Tuning a nanobody against a Streptobacillus IIB subunit

The surface this nanobody covers is one face of a helix and the loops beside it, on the lactose/cellobiose-specific IIB subunit of the Streptobacillus phosphotransferase system. It mixes exposed hydrophobic side chains with glycines, threonines and lysines.

Target sequence: MKVLAVCGSGTGTSMILKTTMKKIVDKGIKIEIDTCTIDELSKKIEGVDIVVCSDKLAPKVDAKDKKLISVKNILDDVEVLEKLNETGLI

Starting nanobody: EVQLVESGGGVVQPGGSLRLSCAASGFTDPILMSYWYRQAAGIERELIASISSRGLTFYVDSVKGRFTISRDNSENTMYLQMNSLRAEDTGLYYCAKVTEDEDDDDDDDDYKVYWGQGTLVTVSS

Backbone model:
Amino acid sequence: MKVLAVCGSGTGTSMILKTTMKKIVDKGIKIEIDTCTIDELSKKIEGVDIVVCSDKLAPKVDAKDKKLISVKNILDDVEVLEKLNETGLI
Amino acid sequence: EVQLVESGGGVVQPGGSLRLSCAASGFTDPILMSYWYRQAAGIERELIASISSRGLTFYVDSVKGRFTISRDNSENTMYLQMNSLRAEDTGLYYCAKVTEDEDDDDDDDDYKVYWGQGTLVTVSS
Repeated sequence: MKVLAVCGSGTGTSMILKTTMKKIVDKGIKIEIDTCTIDELSKKIEGVDIVVCSDKLAPKVDAKDKKLISVKNILDDVEVLEKLNETGLI
Repeated sequence: EVQLVESGGGVVQPGGSLRLSCAASGFTDPILMSYWYRQAAGIERELIASISSRGLTFYVDSVKGRFTISRDNSENTMYLQMNSLRAEDTGLYYCAKVTEDEDDDDDDDDYKVYWGQGTLVTVSS
């Protein structure tokens, strides 16, 4: 299972979102996490199962045929886990 | 003005210990999460530990059992106790803190991330 965290332009929010998802991995959920900016998305989306971003970025994200989830609180590992579960892929 | 100031870095032999401090000042919004990151030469900054506003801690596997994150609520100071240090622990250690972003009129997230300048830890024989 591959998850791609997408941010607009700042490494701070993409790094924080990856940090939040890393806590889910340590709770026994097996996912591989990568990050990119929205400009890199088309190059990195190959082989990805789920694209994750903030609610504010989501209207700009073209996830193509991949599942897109967005979160209100990038610090909330419970919300992130709930959104991942809603995809039916985990 | 918000400031995060790390201190306590230095040169230490393998197996030694150091305690890092992160003094916070100027925050007007509640701090939601606090982190220690490490940056070794040629590598992206990586998470090593975090502590939530409720005191819940997290450690990456490479430091579990050796490092302890803590805080002093009365002094706005966060600590990282580092024991059994190894050469691979060498790097620039940053504290980071996240608050809500009360001004949300840009395409930024609802959060602000603040970084310190870093304190250097060198583990050398």

Numbering runs sequentially along each chain, with no antibody scheme. At the start, the binder's framework and CDRs share the target helix at Thr13, Met15, Ile16, Thr19 and Lys23, while CDR1 and CDR3 reach the target loop around Leu75. Every structure and binding effect here is a computed prediction, not a measurement. Each mutant is built on the best design so far, which I call the baseline.

1. Leu32→Val/Asp108→Pro/Asp109→Glu/Val113→Trp alters CDR1 and CDR3. Leu32 rests on target Leu75, Asp108 grazes target Lys56, Asp109 hydrogen-bonds to target Thr13, and Val113 sits against target Gly12 and Ile16. The binder bearing these mutations is predicted to engage the target less tightly than the baseline does. No reliable pose emerges. Tryptophan may be too bulky at 113, but any of the four changes could be responsible.

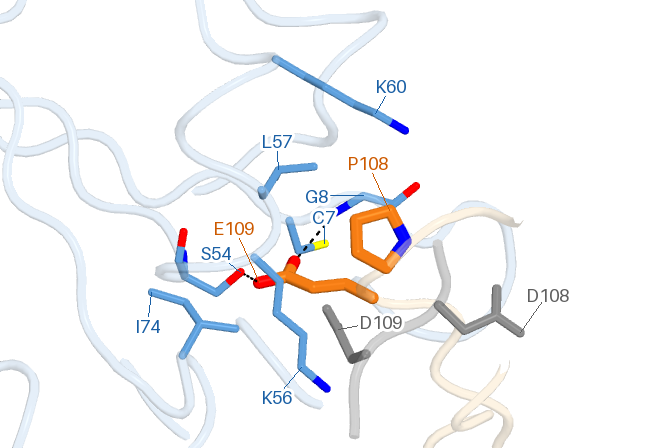
Asp109→Glu/Asp108→Pro near target Gly8, Ser54, Lys56 and Leu57, with old side chains gray, new ones orange and target residues blue. In every panel, a dashed line is a polar contact in that particular model; the text goes by what most predictions agree on, which may be fewer bonds.

2. Met33→Asp/Ser50→Tyr/Asp108→Glu/Tyr111→Asp involves all three CDRs. Met33 touches target Leu75, Ser50 hydrogen-bonds to target Lys23, and Asp108 brushes target Lys56. Tyr111 lies on target Ile74 and Leu75 and hydrogen-bonds to neighbouring Asn73. The mutations severely compromise predicted affinity. The mutant cannot be placed with confidence, though putting carboxylates beside a hydrophobic loop is a plausible cost.

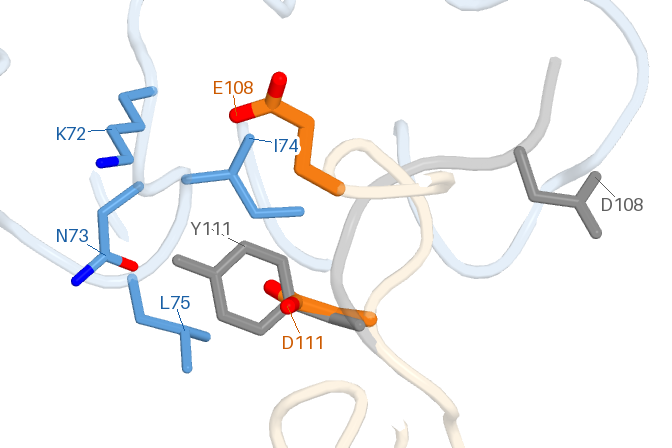
Tyr111→Asp/Asp108→Glu laid onto the earlier pose, with target Lys72, Asn73, Ile74 and Leu75.

3. Asp110→Glu lengthens a CDR3 side chain that only skims target Lys56 and Lys72. Compared with the baseline, it produces roughly equivalent predicted binding and is not kept. The glutamate hydrogen-bonds to target Ser54 and the Gly8 backbone and leans on target Leu57, but binder Asp109 loses its hydrogen bond to target Thr13. The gains and the loss may cancel.

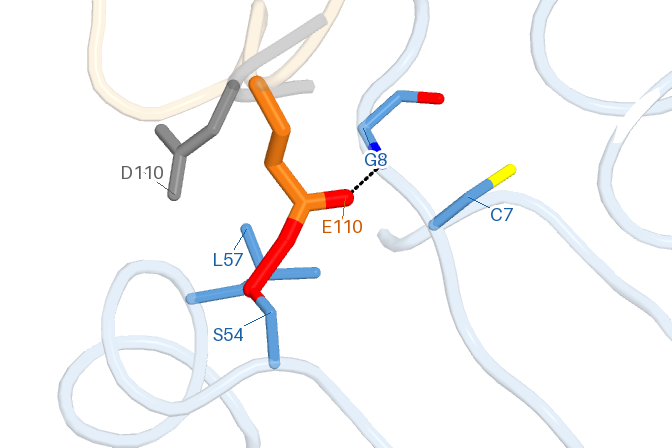
Asp110→Glu with target Cys7, Gly8, Ser54 and Leu57, the old binder laid onto the new pose.

4. In Leu32→Tyr/Asp106→Glu/Asp109→Thr/Tyr111→Ser, only Asp106 starts without a steady partner. Leu32 meets target Leu75, Asp109 bonds to target Thr13, and Tyr111 spans target Asn73 to Leu75. This mutant is expected to engage the target far less tightly than the baseline does. It has no dependable pose, so I can only suspect that too many contacts are disturbed at once.

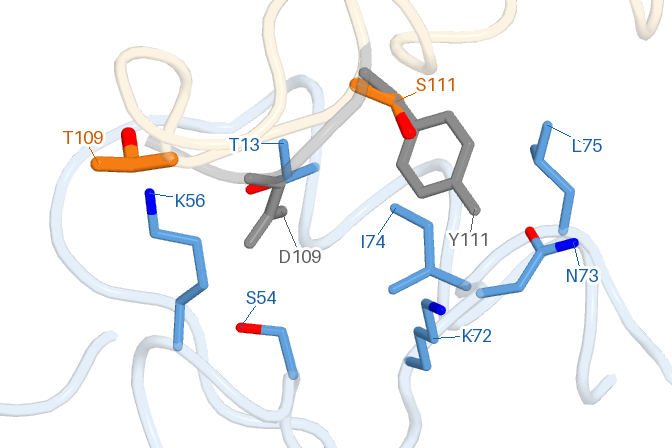
Asp109→Thr/Tyr111→Ser laid onto the earlier pose, near target Thr13, Asn73, Ile74 and Leu75.

5. Val113→Leu adds one carbon to the CDR3 residue lying against target Gly12 and Ile16. The mutation boosts predicted affinity and becomes part of the baseline. Leucine keeps both contacts and also reaches target Met15, although binder Tyr35 comes off target Ile16. The credit clearly belongs to this lone change, probably because the longer side chain covers more of the helix's hydrophobic face.

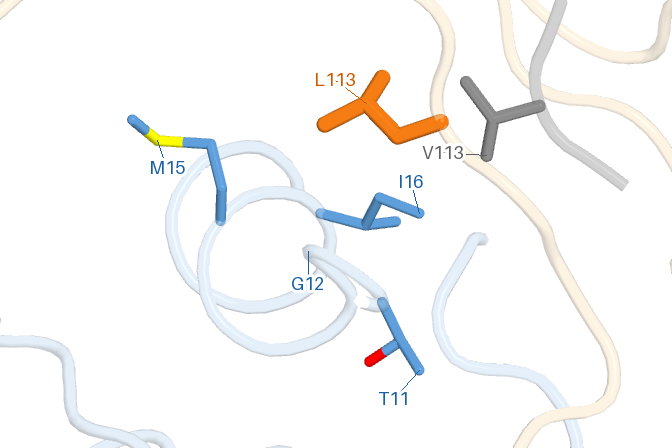
Val113→Leu with target Thr11, Gly12, Met15 and Ile16.

6. Next is Tyr35→Ser/Ser50→Trp/Val98→Tyr/Tyr111→Ile. Tyr35 rests on target Thr19, Ser50 now just grazes target Lys23, Val98 bridges target Ile16 and Leu75, and Tyr111 covers target Asn73 to Leu75. Against the baseline, the set produces much looser predicted binding. No trustworthy pose is available to explain it, but large rings at 50 and 98 could crowd the interface.

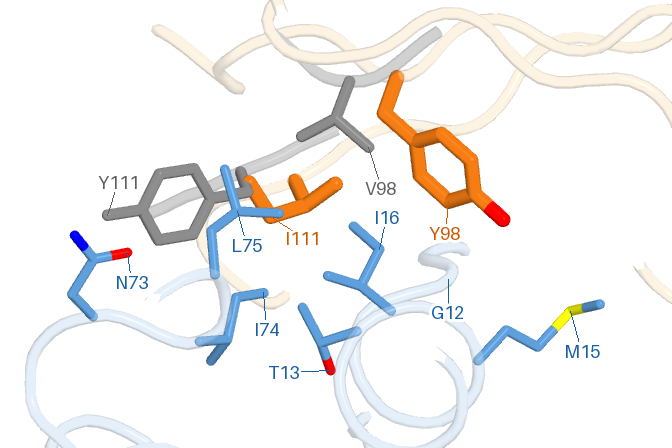
Tyr111→Ile/Val98→Tyr near target Thr13, Ile16, Ile74 and Leu75.

7. Leu32→Tyr/Met33→Thr/Asp110→Phe/Tyr111→Trp replaces the CDR1 pair on target Leu75, an aspartate now salt-bridged to target Lys56, and the tyrosine on target Asn73 to Leu75. The resulting binder is modelled to engage less tightly than the baseline does. Tyr32 and Trp111 still lie on the target loop, the latter without the hydrogen bond, while Thr33 and Phe110 hardly reach their partners. The missing salt bridge and thinner packing may both contribute.

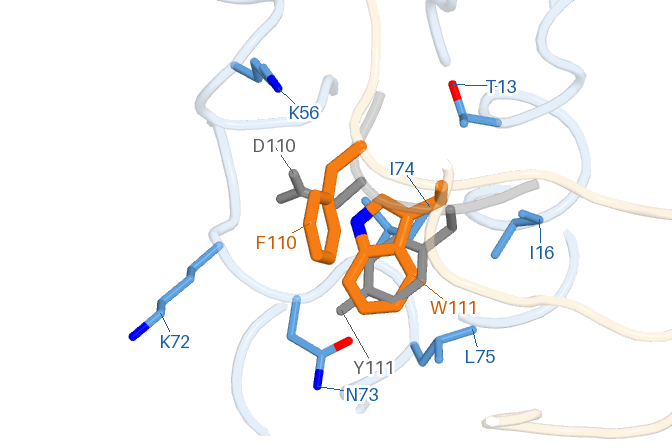
Tyr111→Trp/Asp110→Phe near target Lys56, Asn73, Ile74 and Leu75.

8. Met33→Glu/Val98→Ala/Asp107→Pro/Asp108→Tyr redistributes charge. Met33 touches target Leu75, Val98 touches target Ile16 and Leu75, and Asp107 skims target Lys56. Asp108 lies on target Leu57, with its backbone bonded to target Ser54. The mutations boost computed affinity, and all four enter the baseline. Glu33 forms a salt bridge with target Lys23 while still touching target Leu75, and Tyr108 spreads over target Gly8, Leu57 and Lys60. Ala98 keeps only target Ile16, and Pro107 stays marginal. The bridge and the ring are the likeliest contributors, though neither is tested alone.

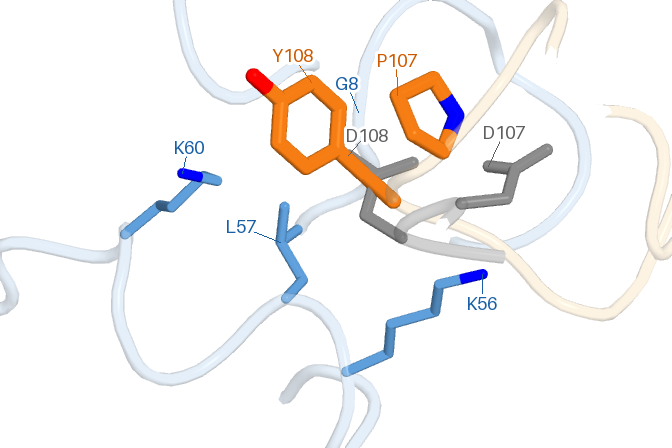
Asp108→Tyr/Asp107→Pro with target Gly8, Lys56, Leu57 and Lys60.

9. Tyr35→Val/Pro107→Gln changes a ring resting on target Thr19 and a proline that brushes target Lys56. Compared with the baseline, the pair produces looser predicted binding. Val35 has no steady contact and Gln107 remains peripheral, although binder Asp109 gains a hydrogen bond to target Ser54. Valine may be too short to reach the helix, and losing proline may also slacken CDR3.

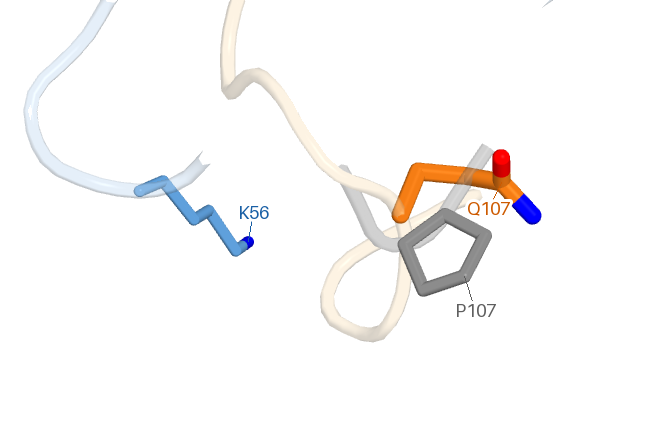
Pro107→Gln beside target Lys56.

10. Leu32→Asn/Tyr35→Arg/Phe58→His/Tyr111→Glu makes several packing positions more polar. Leu32 meets target Leu75, Tyr35 target Thr19, Phe58 target Lys23 and Asp26, and Tyr111 target Ile74 and Leu75. This binder is predicted to engage far less tightly than the baseline does. Its placement is uncertain, but burying new charges is generally costly and could be the problem here.

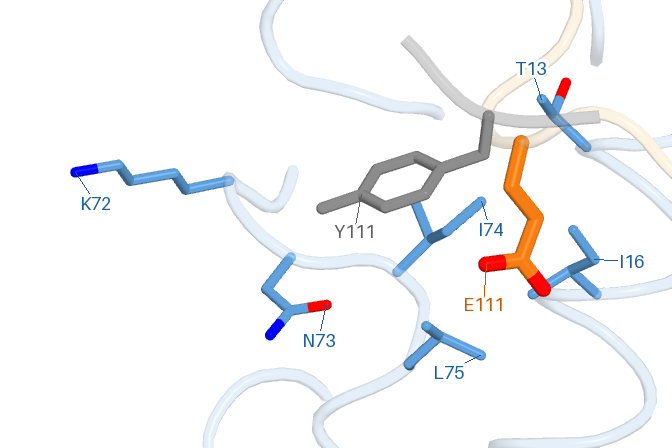
Tyr111→Glu laid onto the earlier pose, near target Thr13, Ile16, Ile74 and Leu75.

11. Ser53→Asn/Ala98→Val/Asp104→Pro/Tyr108→Asp includes two reversions. Ala98 touches target Ile16 and Tyr108 covers target Gly8, Leu57 and Lys60, while Ser53 and Asp104 have no steady partners. The mutations leave predicted affinity about level, and the baseline stays. Asp108 keeps target Leu57 and salt-bridges target Lys60, and Val98 regains target Leu75 as binder Tyr111 loses it. Asn53 and Pro104 remain free. The new contacts may make up for the missing ring.

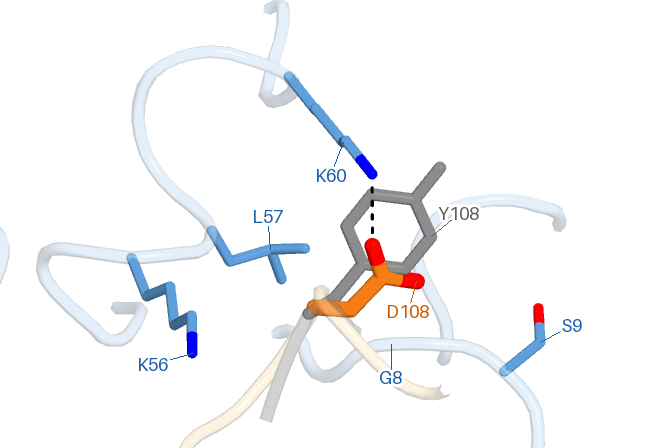
Tyr108→Asp with target Gly8, Lys56, Leu57 and Lys60.

12. Leu32→Phe/Tyr111→Glu changes two residues that share target Leu75, with Tyr111 also on target Ile74. Relative to the baseline, it produces much looser modelled binding and no reliable pose. Every mutant with an acid at 111 has now fared very badly, suggesting that this hydrophobic spot disfavors negative charge, although other mutations always come along.

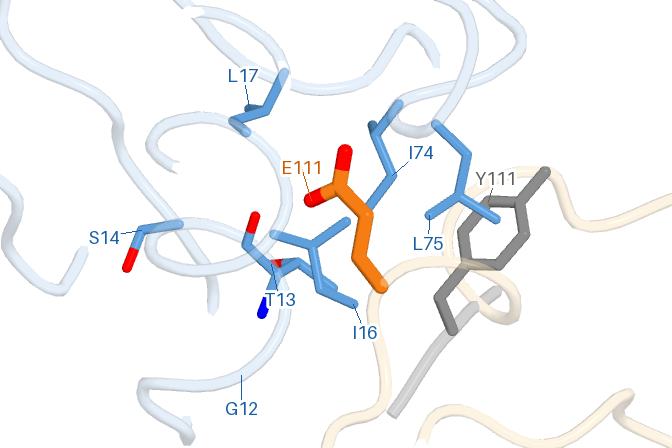
Tyr111→Glu laid onto the earlier pose, with target Gly12, Thr13, Ile16, Ile74 and Leu75.

13. Ser53→Asp/Leu56→Ile/Thr57→Ile/Asp101→Asn alters three CDR2 residues and one in CDR3, none in steady contact with the target. The binder bearing them is predicted to engage more tightly than the baseline does, and replaces it. The new residues make no steady contact either, but binder Asp109 picks up a hydrogen bond to the backbone of target Gly8. The effect may be indirect, since contacts at the mutated sites do not explain it.

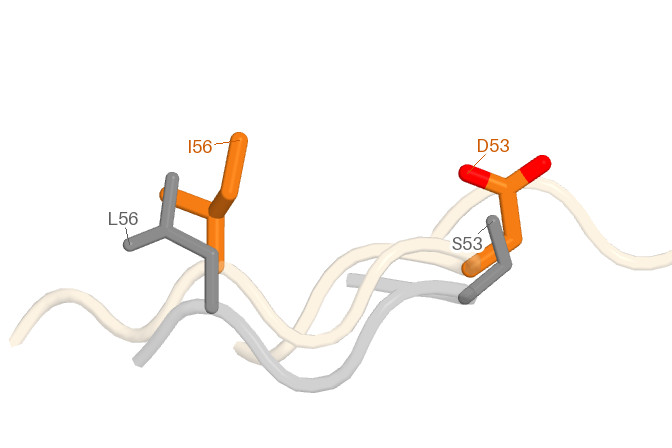
Ser53→Asp/Leu56→Ile, with no target residue close enough to draw.

14. In Asp29→Ser/Asp104→Pro/Tyr108→Asp/Asp110→Glu, the first two positions lack steady partners. Tyr108 covers target Gly8, Leu57 and Lys60, and Asp110 salt-bridges target Lys56. The mutations compromise predicted affinity. Asp108 pairs with target Lys60, while Glu110 trades its salt bridge for a hydrogen bond to target Ser54. Binder Asp106 loses its backbone hydrogen bond to target Lys56. The weakened hold on that lysine and the lost ring may outweigh the contacts gained elsewhere.

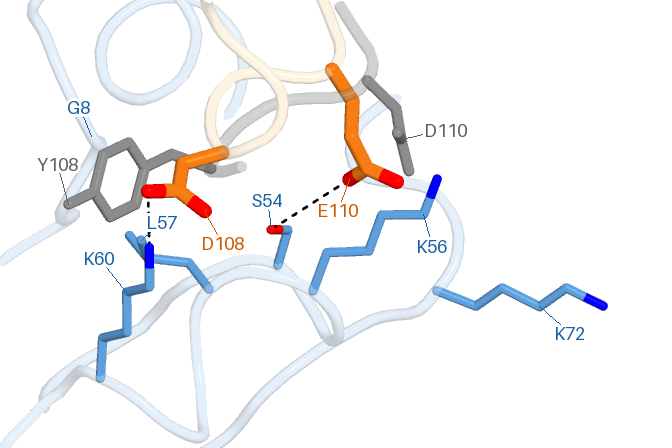
Tyr108→Asp/Asp110→Glu near target Ser54, Lys56, Leu57 and Lys60.

15. Tyr108→Asp/Leu113→Val restores two starting residues, replacing the ring on target Gly8, Leu57 and Lys60 and the leucine on target Met15 and Ile16. Compared with the baseline, it produces far looser predicted binding. Asp108 has only a salt bridge to target Lys60, Val113 touches target Gly12 and Ile16 but misses Met15, and binder Asp106 again loses its backbone bond. Reduced packing at both sites is the likely cause, in line with mutant 5.

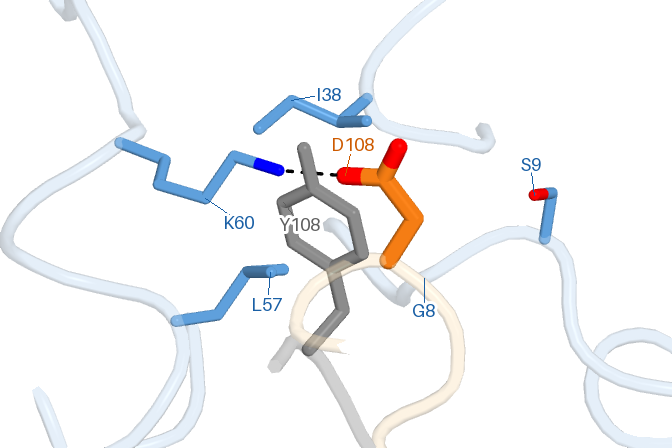
Tyr108→Asp with target Gly8, Ser9, Leu57 and Lys60.

16. Asp104→Pro/Tyr108→Asp/Asp110→Glu/Tyr111→His stays within CDR3. Asp104 is free, Tyr108 covers the patch around target Leu57, Asp110 pairs with target Lys56, and Tyr111 lies on target Ile74 and Leu75. This binder is expected to engage much less tightly than the baseline does. His111 keeps its partners, but the ring packing at 108 and the salt bridge at 110 disappear, and binder Asp109 stops packing against target Thr13. Comparison with mutant 14 hints that histidine adds a cost, though the two also differ at binder position 29.

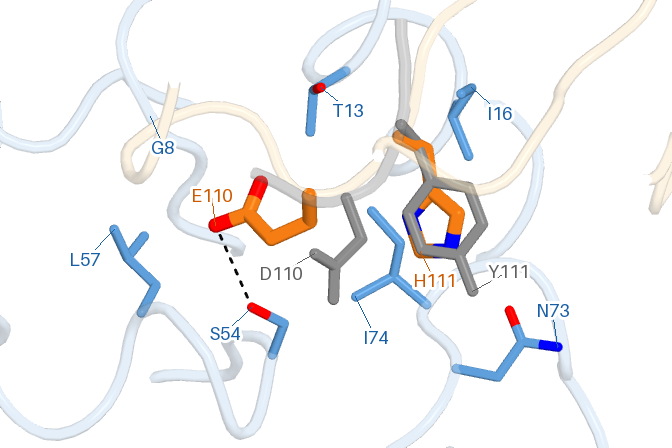
Tyr111→His/Asp110→Glu near target Thr13, Ser54, Leu57 and Ile74.

17. Leu32→Phe/Glu33→Asp/Phe58→Ile/Leu113→Asp spans the interface. Leu32 touches target Leu75, Glu33 salt-bridges target Lys23, Phe58 lies on target Lys23 and Asp26, and Leu113 covers target Met15 and Ile16. The mutations sharply compromise computed affinity. The pose shifts, Asp33 falls short of its salt bridge, and binder Glu44 loses its own to target Lys18. Asp113 puts a charge against target Gly12 and Ile16, probably a poor match for that nonpolar surface.

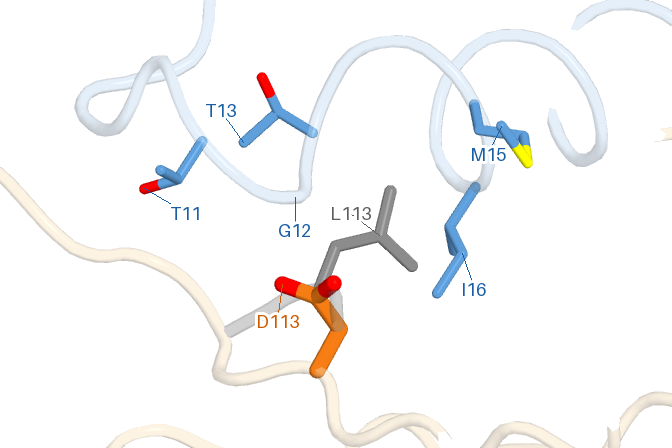
Leu113→Asp with target Thr11, Gly12, Met15 and Ile16.

18. Phe58→Asp/Pro107→Tyr replaces the CDR2 ring on target Lys23 and Asp26 and a proline skimming target Lys56 and Lys60. Against the baseline, it produces much looser predicted binding. Asp58 scarcely reaches target Lys23, so opposite charges do not guarantee a salt bridge. Tyr107 finds target Ser9, but binder Tyr108 leaves target Gly8 and Leu57, and binder Asp106 loses its backbone bond. Both the missing ring and a rearranged CDR3 may matter.

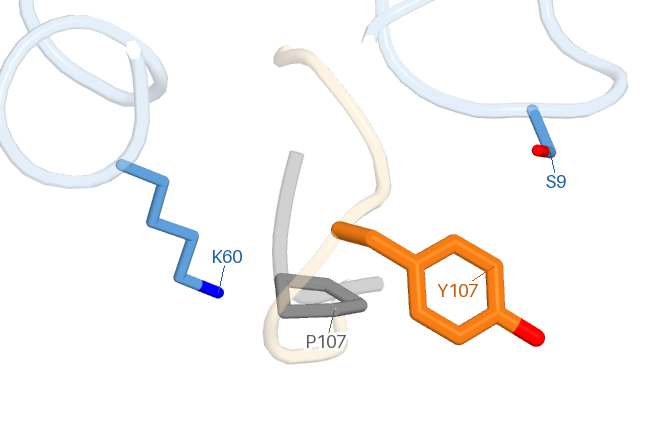
Pro107→Tyr with target Ser9 and Lys60, the old binder laid onto the new pose.

19. Asp29→Ser/Tyr111→Asn changes a CDR1 residue with no steady contact and the ring on target Ile74 and Leu75. The binder bearing both is predicted to engage more tightly than the baseline does, and both are kept. Asn111 touches only target Ile74, binder Tyr37 gains contact with target Met15, and binder Phe58 leaves target Asp26. A compact neutral amide may let the binder settle onto the helix, but the contacts do not clearly explain the gain, and Ser29 may share the credit.

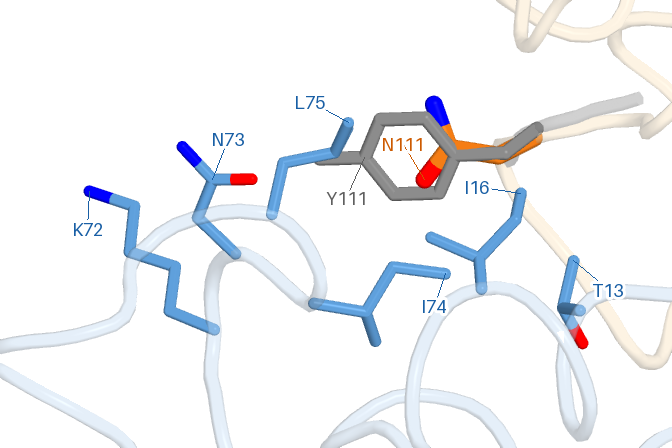
Tyr111→Asn near target Thr13, Asn73, Ile74 and Leu75.

Mutant 19 is the best design overall, with a confidently modelled interface and far better predicted binding than the start. It carries Asp29→Ser/Met33→Glu/Ser53→Asp/Leu56→Ile/Thr57→Ile/Val98→Ala/Asp101→Asn/Asp107→Pro/Asp108→Tyr/Tyr111→Asn/Val113→Leu.

Final nanobody: EVQLVESGGGVVQPGGSLRLSCAASGFTSPILESYWYRQAAGIERELIASISDRGIIFYVDSVKGRFTISRDNSENTMYLQMNSLRAEDTGLYYCAKATENEDDDDPYDDNKLYWGQGTLVTVSS

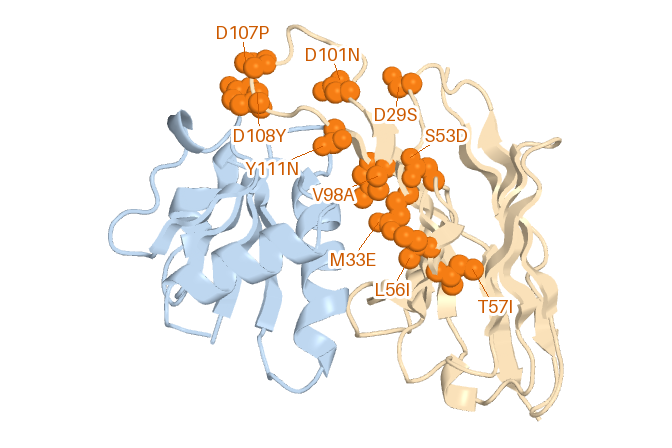
The whole final complex, with the target pale blue, the binder pale orange and side chains that differ from the start as orange spheres.

For this target, the predictions favor hydrophobic cover on the helix. Leucine at binder position 113, over target Gly12, Met15 and Ile16, has the cleanest support. Around it, binder Tyr37 and Trp115 meet target Met15, binder Ala98 meets target Ile16, and binder Tyr35, Tyr37 and Leu47 surround target Thr19. Binder Leu32 covers target Leu75 on the adjacent loop.

They also favor acids that can reach the target's lysines: binder Glu33 to Lys23, Glu44 to Lys18 and Asp110 to Lys56. Binder Asp109 supplies hydrogen bonds to target Gly8, Thr11 and Thr13. Rings appear to suit binder position 58, along target Lys23, and position 108, over target Leu57 and Lys60, although aspartate at 108 breaks even in one combination. Binder Pro107 may help hold that loop in shape, and position 111 accepts neutral asparagine as well as tyrosine.

The predictions argue against acids at binder positions 58, 111 and 113, shorter side chains at 33 and 35, and bulky rings at 50, 98 and 113. Those warnings come from mutants with several changes, so treat them as leads to test one mutation at a time.